Interviewer: A tryptophan sits in a loop of our target, a bacterial HIT domain-containing protein, and a nanobody rests against it.

Target sequence: MSTLIHQRVEMARAGENPSVVCRLPSGWAVLGDTQVTPGYTILLSDPVVLDLNALSLEERVVYLRDMSIIGDALLEVTGAMLINYETLGNSERALHTHIVPRYADEPDEQRRGPIWMSDTSKTPKFDLERDRELMDRIAQAIQKRLNSLETHS

Starting nanobody: QVQLVESGGGLVQAGGSLRLSCAASRRTSDFFAIAWFRQAPGKEREFVAKILLSFNATTYGDSVKGRFTISRDNAEYLVYLQMDSLKPEDTAVYYCAAQESELIPSNNDDYDYWGQGTQVTVSS

Structure prediction before any mutation:
């Protein structure tokens, strides 16, 4: 069949993906299944394509803009010091970007590299009831910025 | 259908060395991460080491840094844990675990596949 990304996008389109934060022009913002840091979000490309280079330049610009808008929203909503953007695909061969808030109070060993290098085996899983308020705040912050694009002058 | 089988455990004198192997039923490069964990009786499972196959990058728990080395055999079917300067505190059942995807459904564990474990006993 297809990748896990394909499945998650299909669920999002059907209104059946509980981790969806909101839709953006290039795809879906979803909370990550393991909240490796609070607010960890993923941009899932819709339509689903192999990687960034499978997008036309015009499509790619929209994707990268959407990616950064999510990052700005996370900075506003969380106490994050900065955002890591990780567009990989070695394991899941479909375009998605990890948008990982990083915090000043992270343990020193964790702060020094990509979050995946640390022990994430005890981090909390996504939980709709616990995470709903945060998701709503992120969605609102994203929508504000998308609206600003329409009225920016 | 992924199977992980650990081997190489046993009894060793303090200060000695052992090498554990994790044999996977698929190429190790097909996974996002492969890790070693350990659990001593009455204690919680402890992270030991992991390798992120996409980056060929390694990470170690604080208690084993400088003494243990995780490695793999050139994208074949084995991941190793070289354990040097062993201490009695290293006595535990050691488990190999594999994470297939960086995207794990919320109702699953972070590691999708686990081996049966191999006992390491370090005598003083």
């Amino acid at each position: 069949m297809s990748t896990l990304i394909h499945q998650r996008v299909e669920m999002a389109r059907a209104g059946e993906n509980p981790s969806v934060v909101c839709r953006l022009p290039s795809g879906w913002a979803v909370l990550g299944d393991t909240q490796v840091t609070p607010g960890y979000t993923i941009l899932l490309s819709d339509p689903v394509v192999l990687d960034l280079n499978a997008l036309s330049l015009e499509e790619r610009v929209v994707y990268l803009r959407d990616m950064s808008i999510i990052g700005d929203a996370l900075l506003e909503v969380t106490g994050a010091m900065l955002i890591n953007y990780e567009t990989l695909g070695n394991s899941e061969r479909a375009l998605h970007t990890h948008i990982v808030p990083r915090y000043a109070d992270e343990p020193d060993e964790q702060r020094r590299g990509p979050i995946w290098m640390s022990d994430t085996s005890k981090t909390p899983k996504f939980d709709l009831e616990r995470d709903r308020e945060l998701m709503d705040r992120i969605a609102q912050a994203i929508q504000k910025r998308l609206n600003s694009l329409e009225t920016h002058s | 259908q992924v199977q992980l089988v650990e081997s190489g455990g046993g009894l060793v004198q303090a200060g000695g060395s052992l090498r554990l192997s994790c044999a996977a039923s698929r190429r190790t490069s097909d996974f996002f991460a492969i890790a070693w964990f350990r659990q001593a009786p009455g204690k919680e499972r402890e992270f030991v080491a992991k390798i992120l196959l996409s980056f060929n990058a390694t990470t170690y728990g604080d208690s084993v840094k400088g003494r243990f080395t995780i490695s793999r055999d050139n994208a074949e079917y084995l991941v190793y844990l070289q354990m040097d300067s062993l201490k009695p505190e290293d006595t535990a059942v050691y488990y190999c675990a594999a994470q297939e995807s960086e995207l794990i459904p919320s109702n699953n564990d972070d590691y999708d596949y686990w081996g049966q474990g191999t006992q390491v006993t370090v005598s003083s």

Numbering runs sequentially along each chain. What are we looking at?

Designer: That is target Trp116. The structures are modeled and the binding effects estimated from them, with nothing tested experimentally. Each round changes the template, our best nanobody so far.

Interviewer: Take serine in place of Phe32, glycine in place of Ala57 and valine in place of Leu103. Does that match the template's binding?

Designer: It is predicted to fall far short, with no reliable pose. All three shrink, probably weakening nonpolar packing: Phe32 against target Trp116, Ala57 against target Met117, and Leu103 against target Leu4, Ile5, Glu92 and His96.

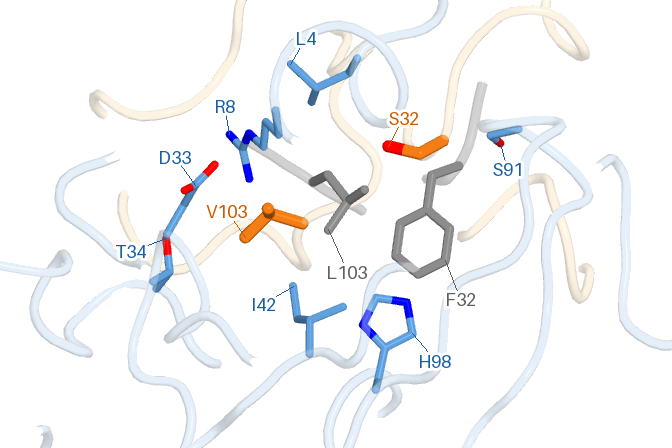
Valine replacing Leu103 and serine replacing Phe32, with target Leu4, Ile42 and His98; old side chains are gray, new ones orange and target residues blue. These views use one predicted model apiece and draw its polar contacts as dashes; only those that persist from model to model count as bonds in the text.

Interviewer: Where does histidine in place of Lys50, with glutamine in place of Glu102, land?

Designer: Far below the template, by prediction, and its placement is uncertain. Lys50 hydrogen-bonds to the target backbone at Trp116 and Ser118, and Glu102 to target His96. Histidine may lack the reach, or glutamine the charge.

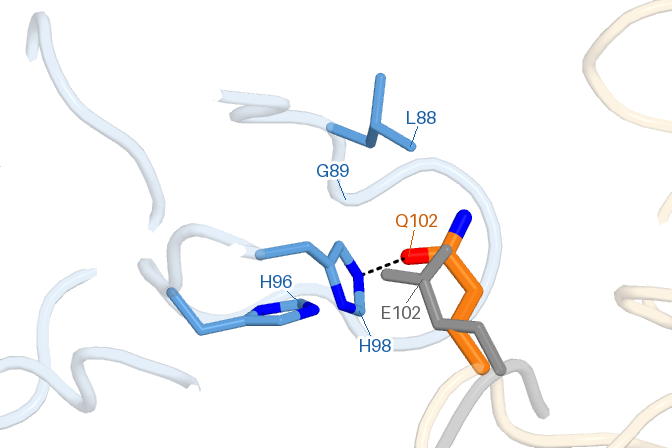
Glutamine replacing Glu102, with target Leu88, His96 and His98.

Interviewer: Does binding drop with proline in place of Phe32, glutamate in place of Thr58, arginine in place of Pro105 and leucine in place of Asn108?

Designer: Yes, predicted binding drops steeply, leaving no trustworthy pose. Thr58 and Pro105 only graze the target, and Asn108 bonds to target Lys125 through its backbone. Losing the Phe32 ring against target Trp116 is again a suspect.

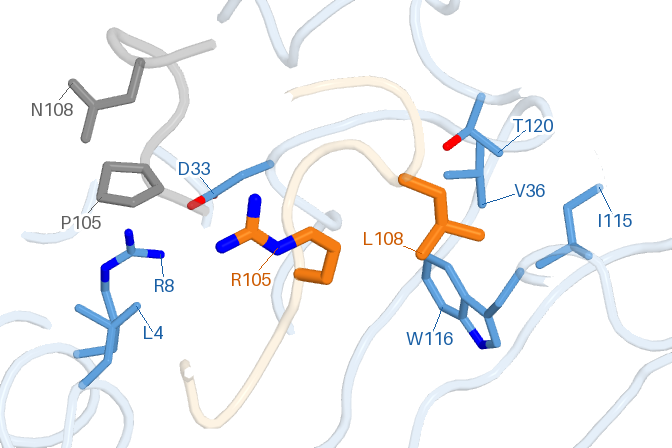
Leucine replacing Asn108 and arginine replacing Pro105, laid onto the template's pose, with target Arg8, Asp33 and Trp116.

Interviewer: Does arginine in place of Leu103, with aspartate in place of Ser106, disrupt association?

Designer: Yes, severely in the prediction, which settles on no pose. Arginine brings charge to a position facing the target's greasy Leu4 and Ile5, while aspartate could repel target Asp33, which Ser106 touches.

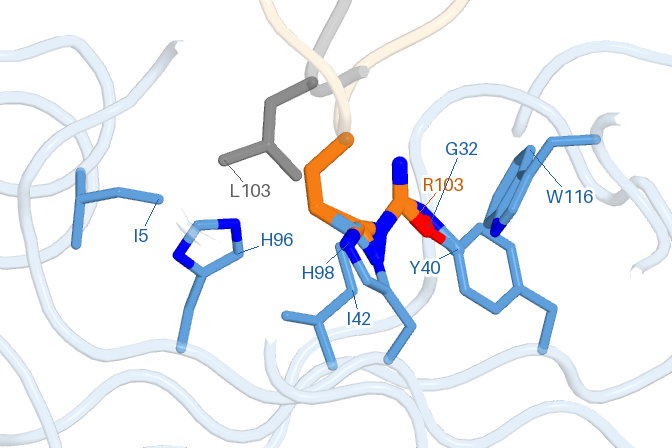
Arginine replacing Leu103, with target Ile5, Ile42 and His96.

Interviewer: How about valine in place of Thr59, arginine in place of Glu100, glycine in place of Ser106 and glutamate in place of Asn108?

Designer: That far exceeds the template's predicted binding and takes over. In CDR2, Val59 gives up threonine's hydrogen bond to target Met117 but packs against it and Ser118. In CDR3, position 100 goes from brushing target Ser91 to a salt bridge with target Glu92. Gly106 trades target Asp33 for backbone bonds to Thr120 and Ser121. Glu108 leaves target Lys125, bonding to the Ser121 backbone and pairing with Lys122. Matching charges plausibly help, though no change is isolated.

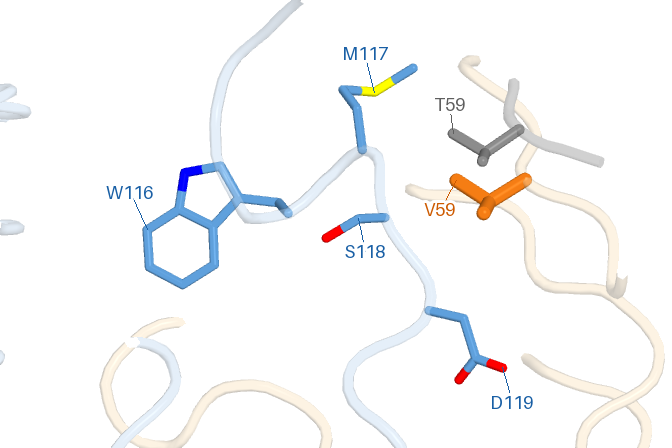
Valine replacing Thr59, with target Met117 and Ser118.

Interviewer: Where does isoleucine in place of Thr28, with methionine in place of Pro105, land?

Designer: Above the template in predicted binding, so both carry forward. Neither residue at 28 holds a target contact. Pro105 bonds through its backbone to target Thr34 and touches Val36, Tyr40 and Trp116; flexible Met105 lies against target His98 and Trp116, perhaps fitting those rings better. Binder Phe55 now meets that tryptophan too.

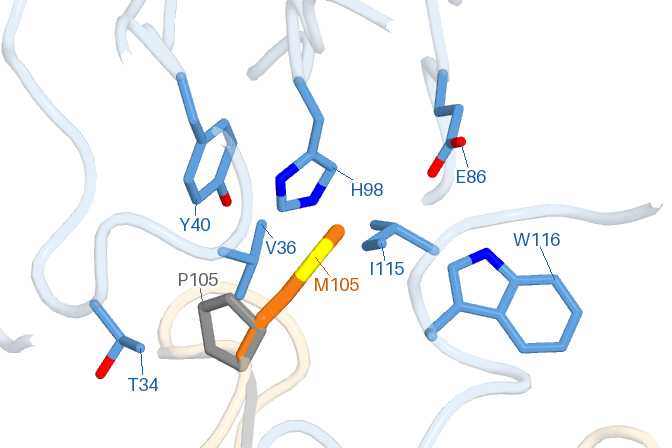
Methionine replacing Pro105, with target Tyr40, His98 and Trp116.

Interviewer: Does binding drop with phenylalanine in place of both Leu103 and Met105, aspartate in place of Gly106 and glycine in place of Glu108?

Designer: Yes, sharply, the model predicts. Phe103 keeps target Ile5 and Ile42 but loses Leu4, Arg8 and His96. Phe105 abandons target His98 and Trp116 for Leu4, Arg8 and Met11. The bond from 106 to target Thr120 disappears, as does the salt bridge from 108 to target Lys122. Bulky rings may displace the loop.

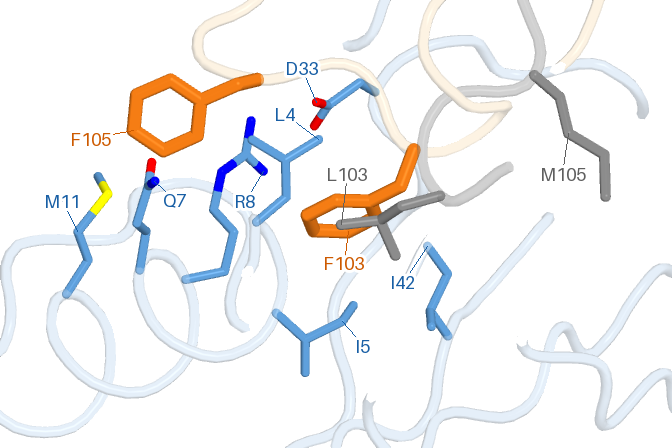
Phenylalanines replacing Leu103 and Met105, with target Leu4, Ile5 and Met11.

Interviewer: Does methionine in place of Leu103, with serine in place of Met105, disrupt association?

Designer: Yes, predicted association suffers badly. Met103 keeps most of leucine's partners, but little Ser105 only skims target Trp116 and its surroundings, and binder Phe55 loses that tryptophan. Lost packing there seems the likelier cause.

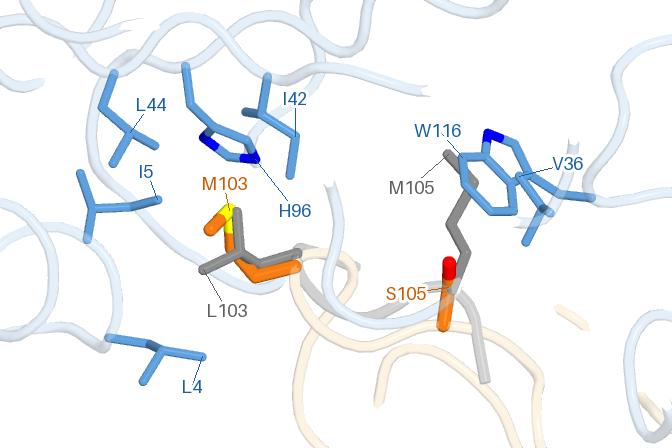
Methionine replacing Leu103 and serine replacing Met105, with target Ile5, Ile42 and Trp116.

Interviewer: Is binding retained with leucine in place of Phe55, serine in place of Ala57, histidine in place of Ser101 and asparagine in place of Met105?

Designer: It is expected to fall far short, and no dependable pose emerges. Phe55, Ala57 and Met105 cover target Trp116 and Met117, which smaller or more polar replacements probably do poorly. Ser101's hydrogen bond to target Glu92 is also at risk.

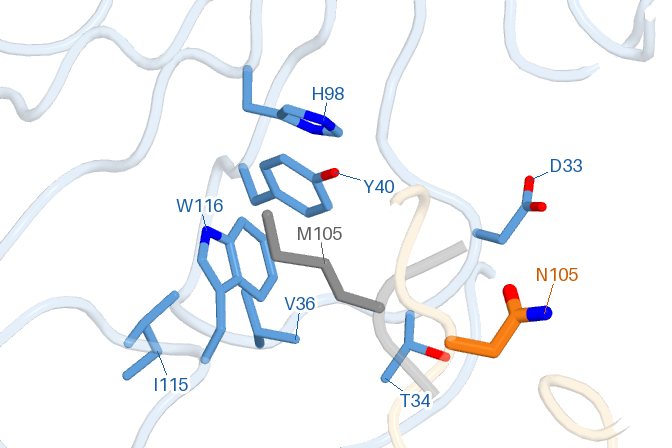
Asparagine replacing Met105, with target Tyr40, His98 and Trp116.

Interviewer: Where do leucine in place of Ser101, isoleucine in place of Leu103 and aspartate in place of Asn107 land?

Designer: Far lower in the predictions, without a settled pose. Leucine lacks serine's hydroxyl for target Glu92, and isoleucine branches differently against target Leu4 and Ile5. Asn107 bonds to the target's Thr123 backbone, and aspartate lacks its amide donor.

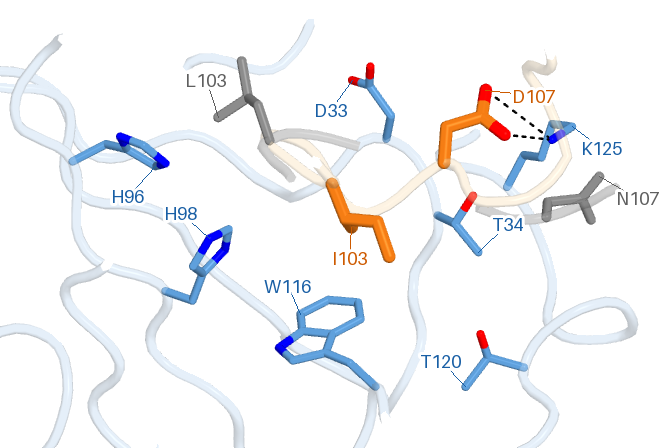
Isoleucine replacing Leu103 and aspartate replacing Asn107, with target Thr34, His96 and Lys125.

Interviewer: Does binding drop with methionine in place of Ile34, valine in place of Ser54 and glycine in place of Ile104?

Designer: No, predicted binding climbs, and this becomes the template. Position 34 has no steady target contact either way, Val54 touches target Asn90 as serine does, and Gly104 gives up target Leu4 and Asp33. Binder Ser101 and Leu103 gain packing on target Glu92, but other contacts go, including binder Gly106's bond to target Thr120. The contacts don't clearly explain the gain.

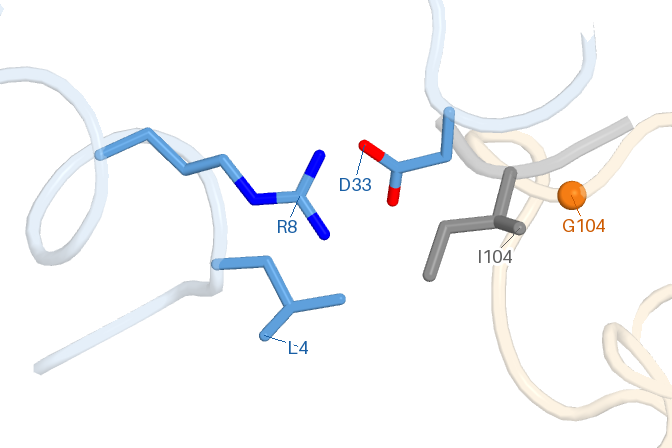
Glycine replacing Ile104, with target Leu4, Arg8 and Asp33.

Interviewer: Do arginine in place of both Lys50 and Glu102, and glutamine in place of Arg100, disrupt association?

Designer: Yes, heavily by prediction, with no credible pose. In the template, Glu102 hydrogen-bonds to target Gly89, Asn90, Ser91 and His96, a network unlikely to suit a bulky cation. Glutamine forfeits the salt bridge to target Glu92, and arginine may not reproduce Lys50's bonds.

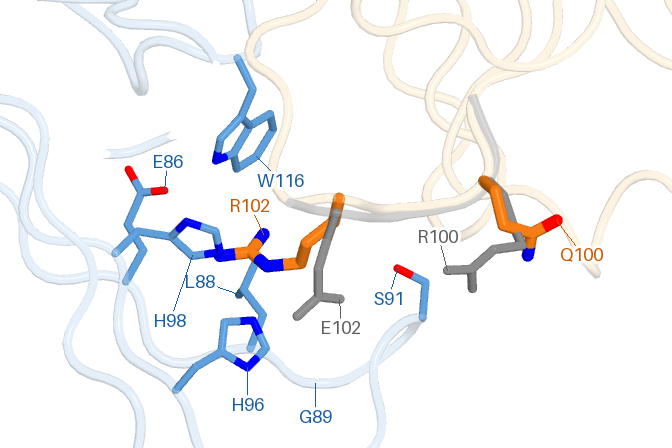
Arginine replacing Glu102 and glutamine replacing Arg100, laid onto the template's pose, with target Gly89, Ser91 and His96.

Interviewer: How do glutamate in place of both Leu52 and Ser101, isoleucine in place of Arg100 and methionine in place of Leu103 compare?

Designer: Predicted binding falls far short, and the pose is unresolved. Leu52's nonpolar contact with target Trp116 gives way to a charge. Target Glu92 loses its arginine partner and may be repelled by binder Glu101. Methionine's own effect is unclear.

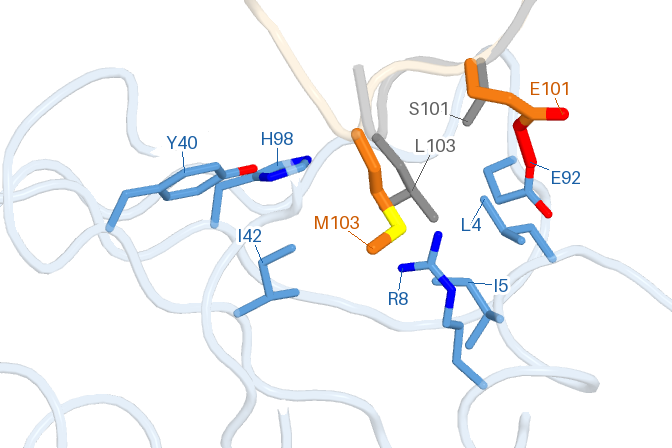
Methionine replacing Leu103 and glutamate replacing Ser101, with target Leu4, Ile5 and Glu92.

Interviewer: Where do proline in place of Met105, aspartate in place of Asn107 and asparagine in place of Glu108 land?

Designer: Far beneath the template's predicted binding. Met105, by now against target Thr34, Val36, Tyr40 and Ile115, becomes a proline that only brushes target Asp33. Asp107 holds no steady contact, and Asn108 loses target Ser121 and Lys122. This stretch of CDR3 seems to come away.

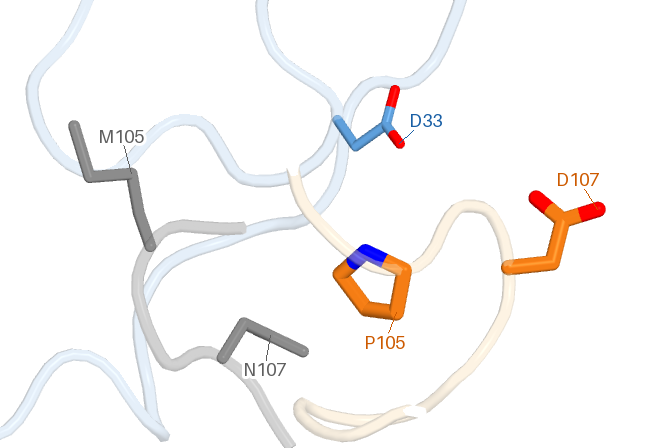
Proline replacing Met105 and aspartate replacing Asn107, with the old binder laid onto the new pose near target Asp33.

Interviewer: Does binding drop with threonine in place of Val54, asparagine in place of Glu102, isoleucine in place of Gly106 and leucine in place of Asn107?

Designer: Yes, greatly in the model, which cannot place it reliably. Asparagine may be too short for Glu102's network, and leucine lacks Asn107's polar group for target Thr123. Isoleucine could crowd target Thr120 and Ser121, while threonine is a mild change beside target Asn90.

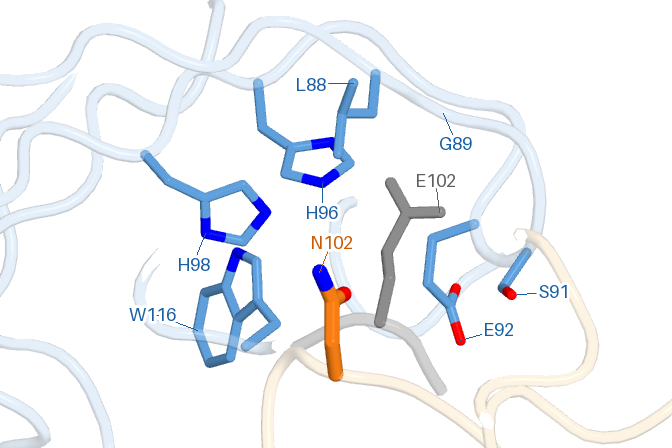
Asparagine replacing Glu102, with target Gly89, Ser91 and His96.

Interviewer: Which design comes out best?

Designer: The one combining rounds five, six and eleven, with a confident modeled interface and far better predicted binding than the start.

Final nanobody: QVQLVESGGGLVQAGGSLRLSCAASRRISDFFAMAWFRQAPGKEREFVAKILLVFNATVYGDSVKGRFTISRDNAEYLVYLQMDSLKPEDTAVYYCAAQRSELGMGNEDDYDYWGQGTQVTVSS

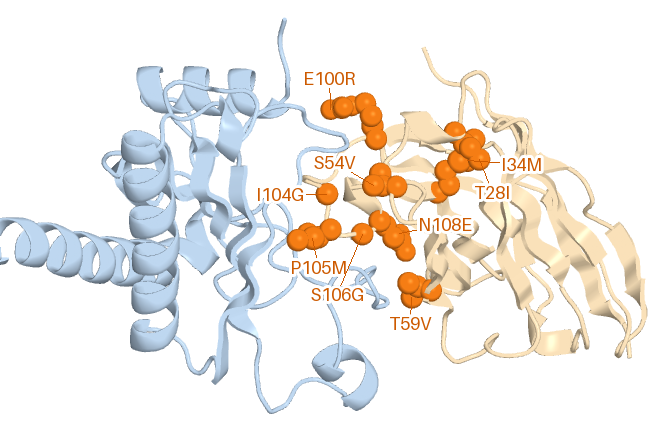
The whole final complex, target pale blue and binder pale orange, with side chains that differ from the start as orange spheres.

Interviewer: What does this target want from a binder?

Designer: Changes always come in groups here, so single positions are inferences. The predictions favor nonpolar cover for target Trp116 and Met117 from binder Leu52, Ala57 and Val59, with Lys50 bonding to the target backbone. In CDR3 they favor Leu103 against target Leu4 and Ile5, a long, flexible Met105, and glycines at 104 and 106. On the polar side they favor Arg100 and Ser101 for target Glu92, Glu102 for the Gly89 to Ser91 loop and His96, Asn107 for Thr123, and acidic Glu108 and Asp110 for Lys122 and Lys125. They disfavor replacing binder Glu102 or Leu103, putting small polar residues at 105, and bringing negative charge toward target Glu92.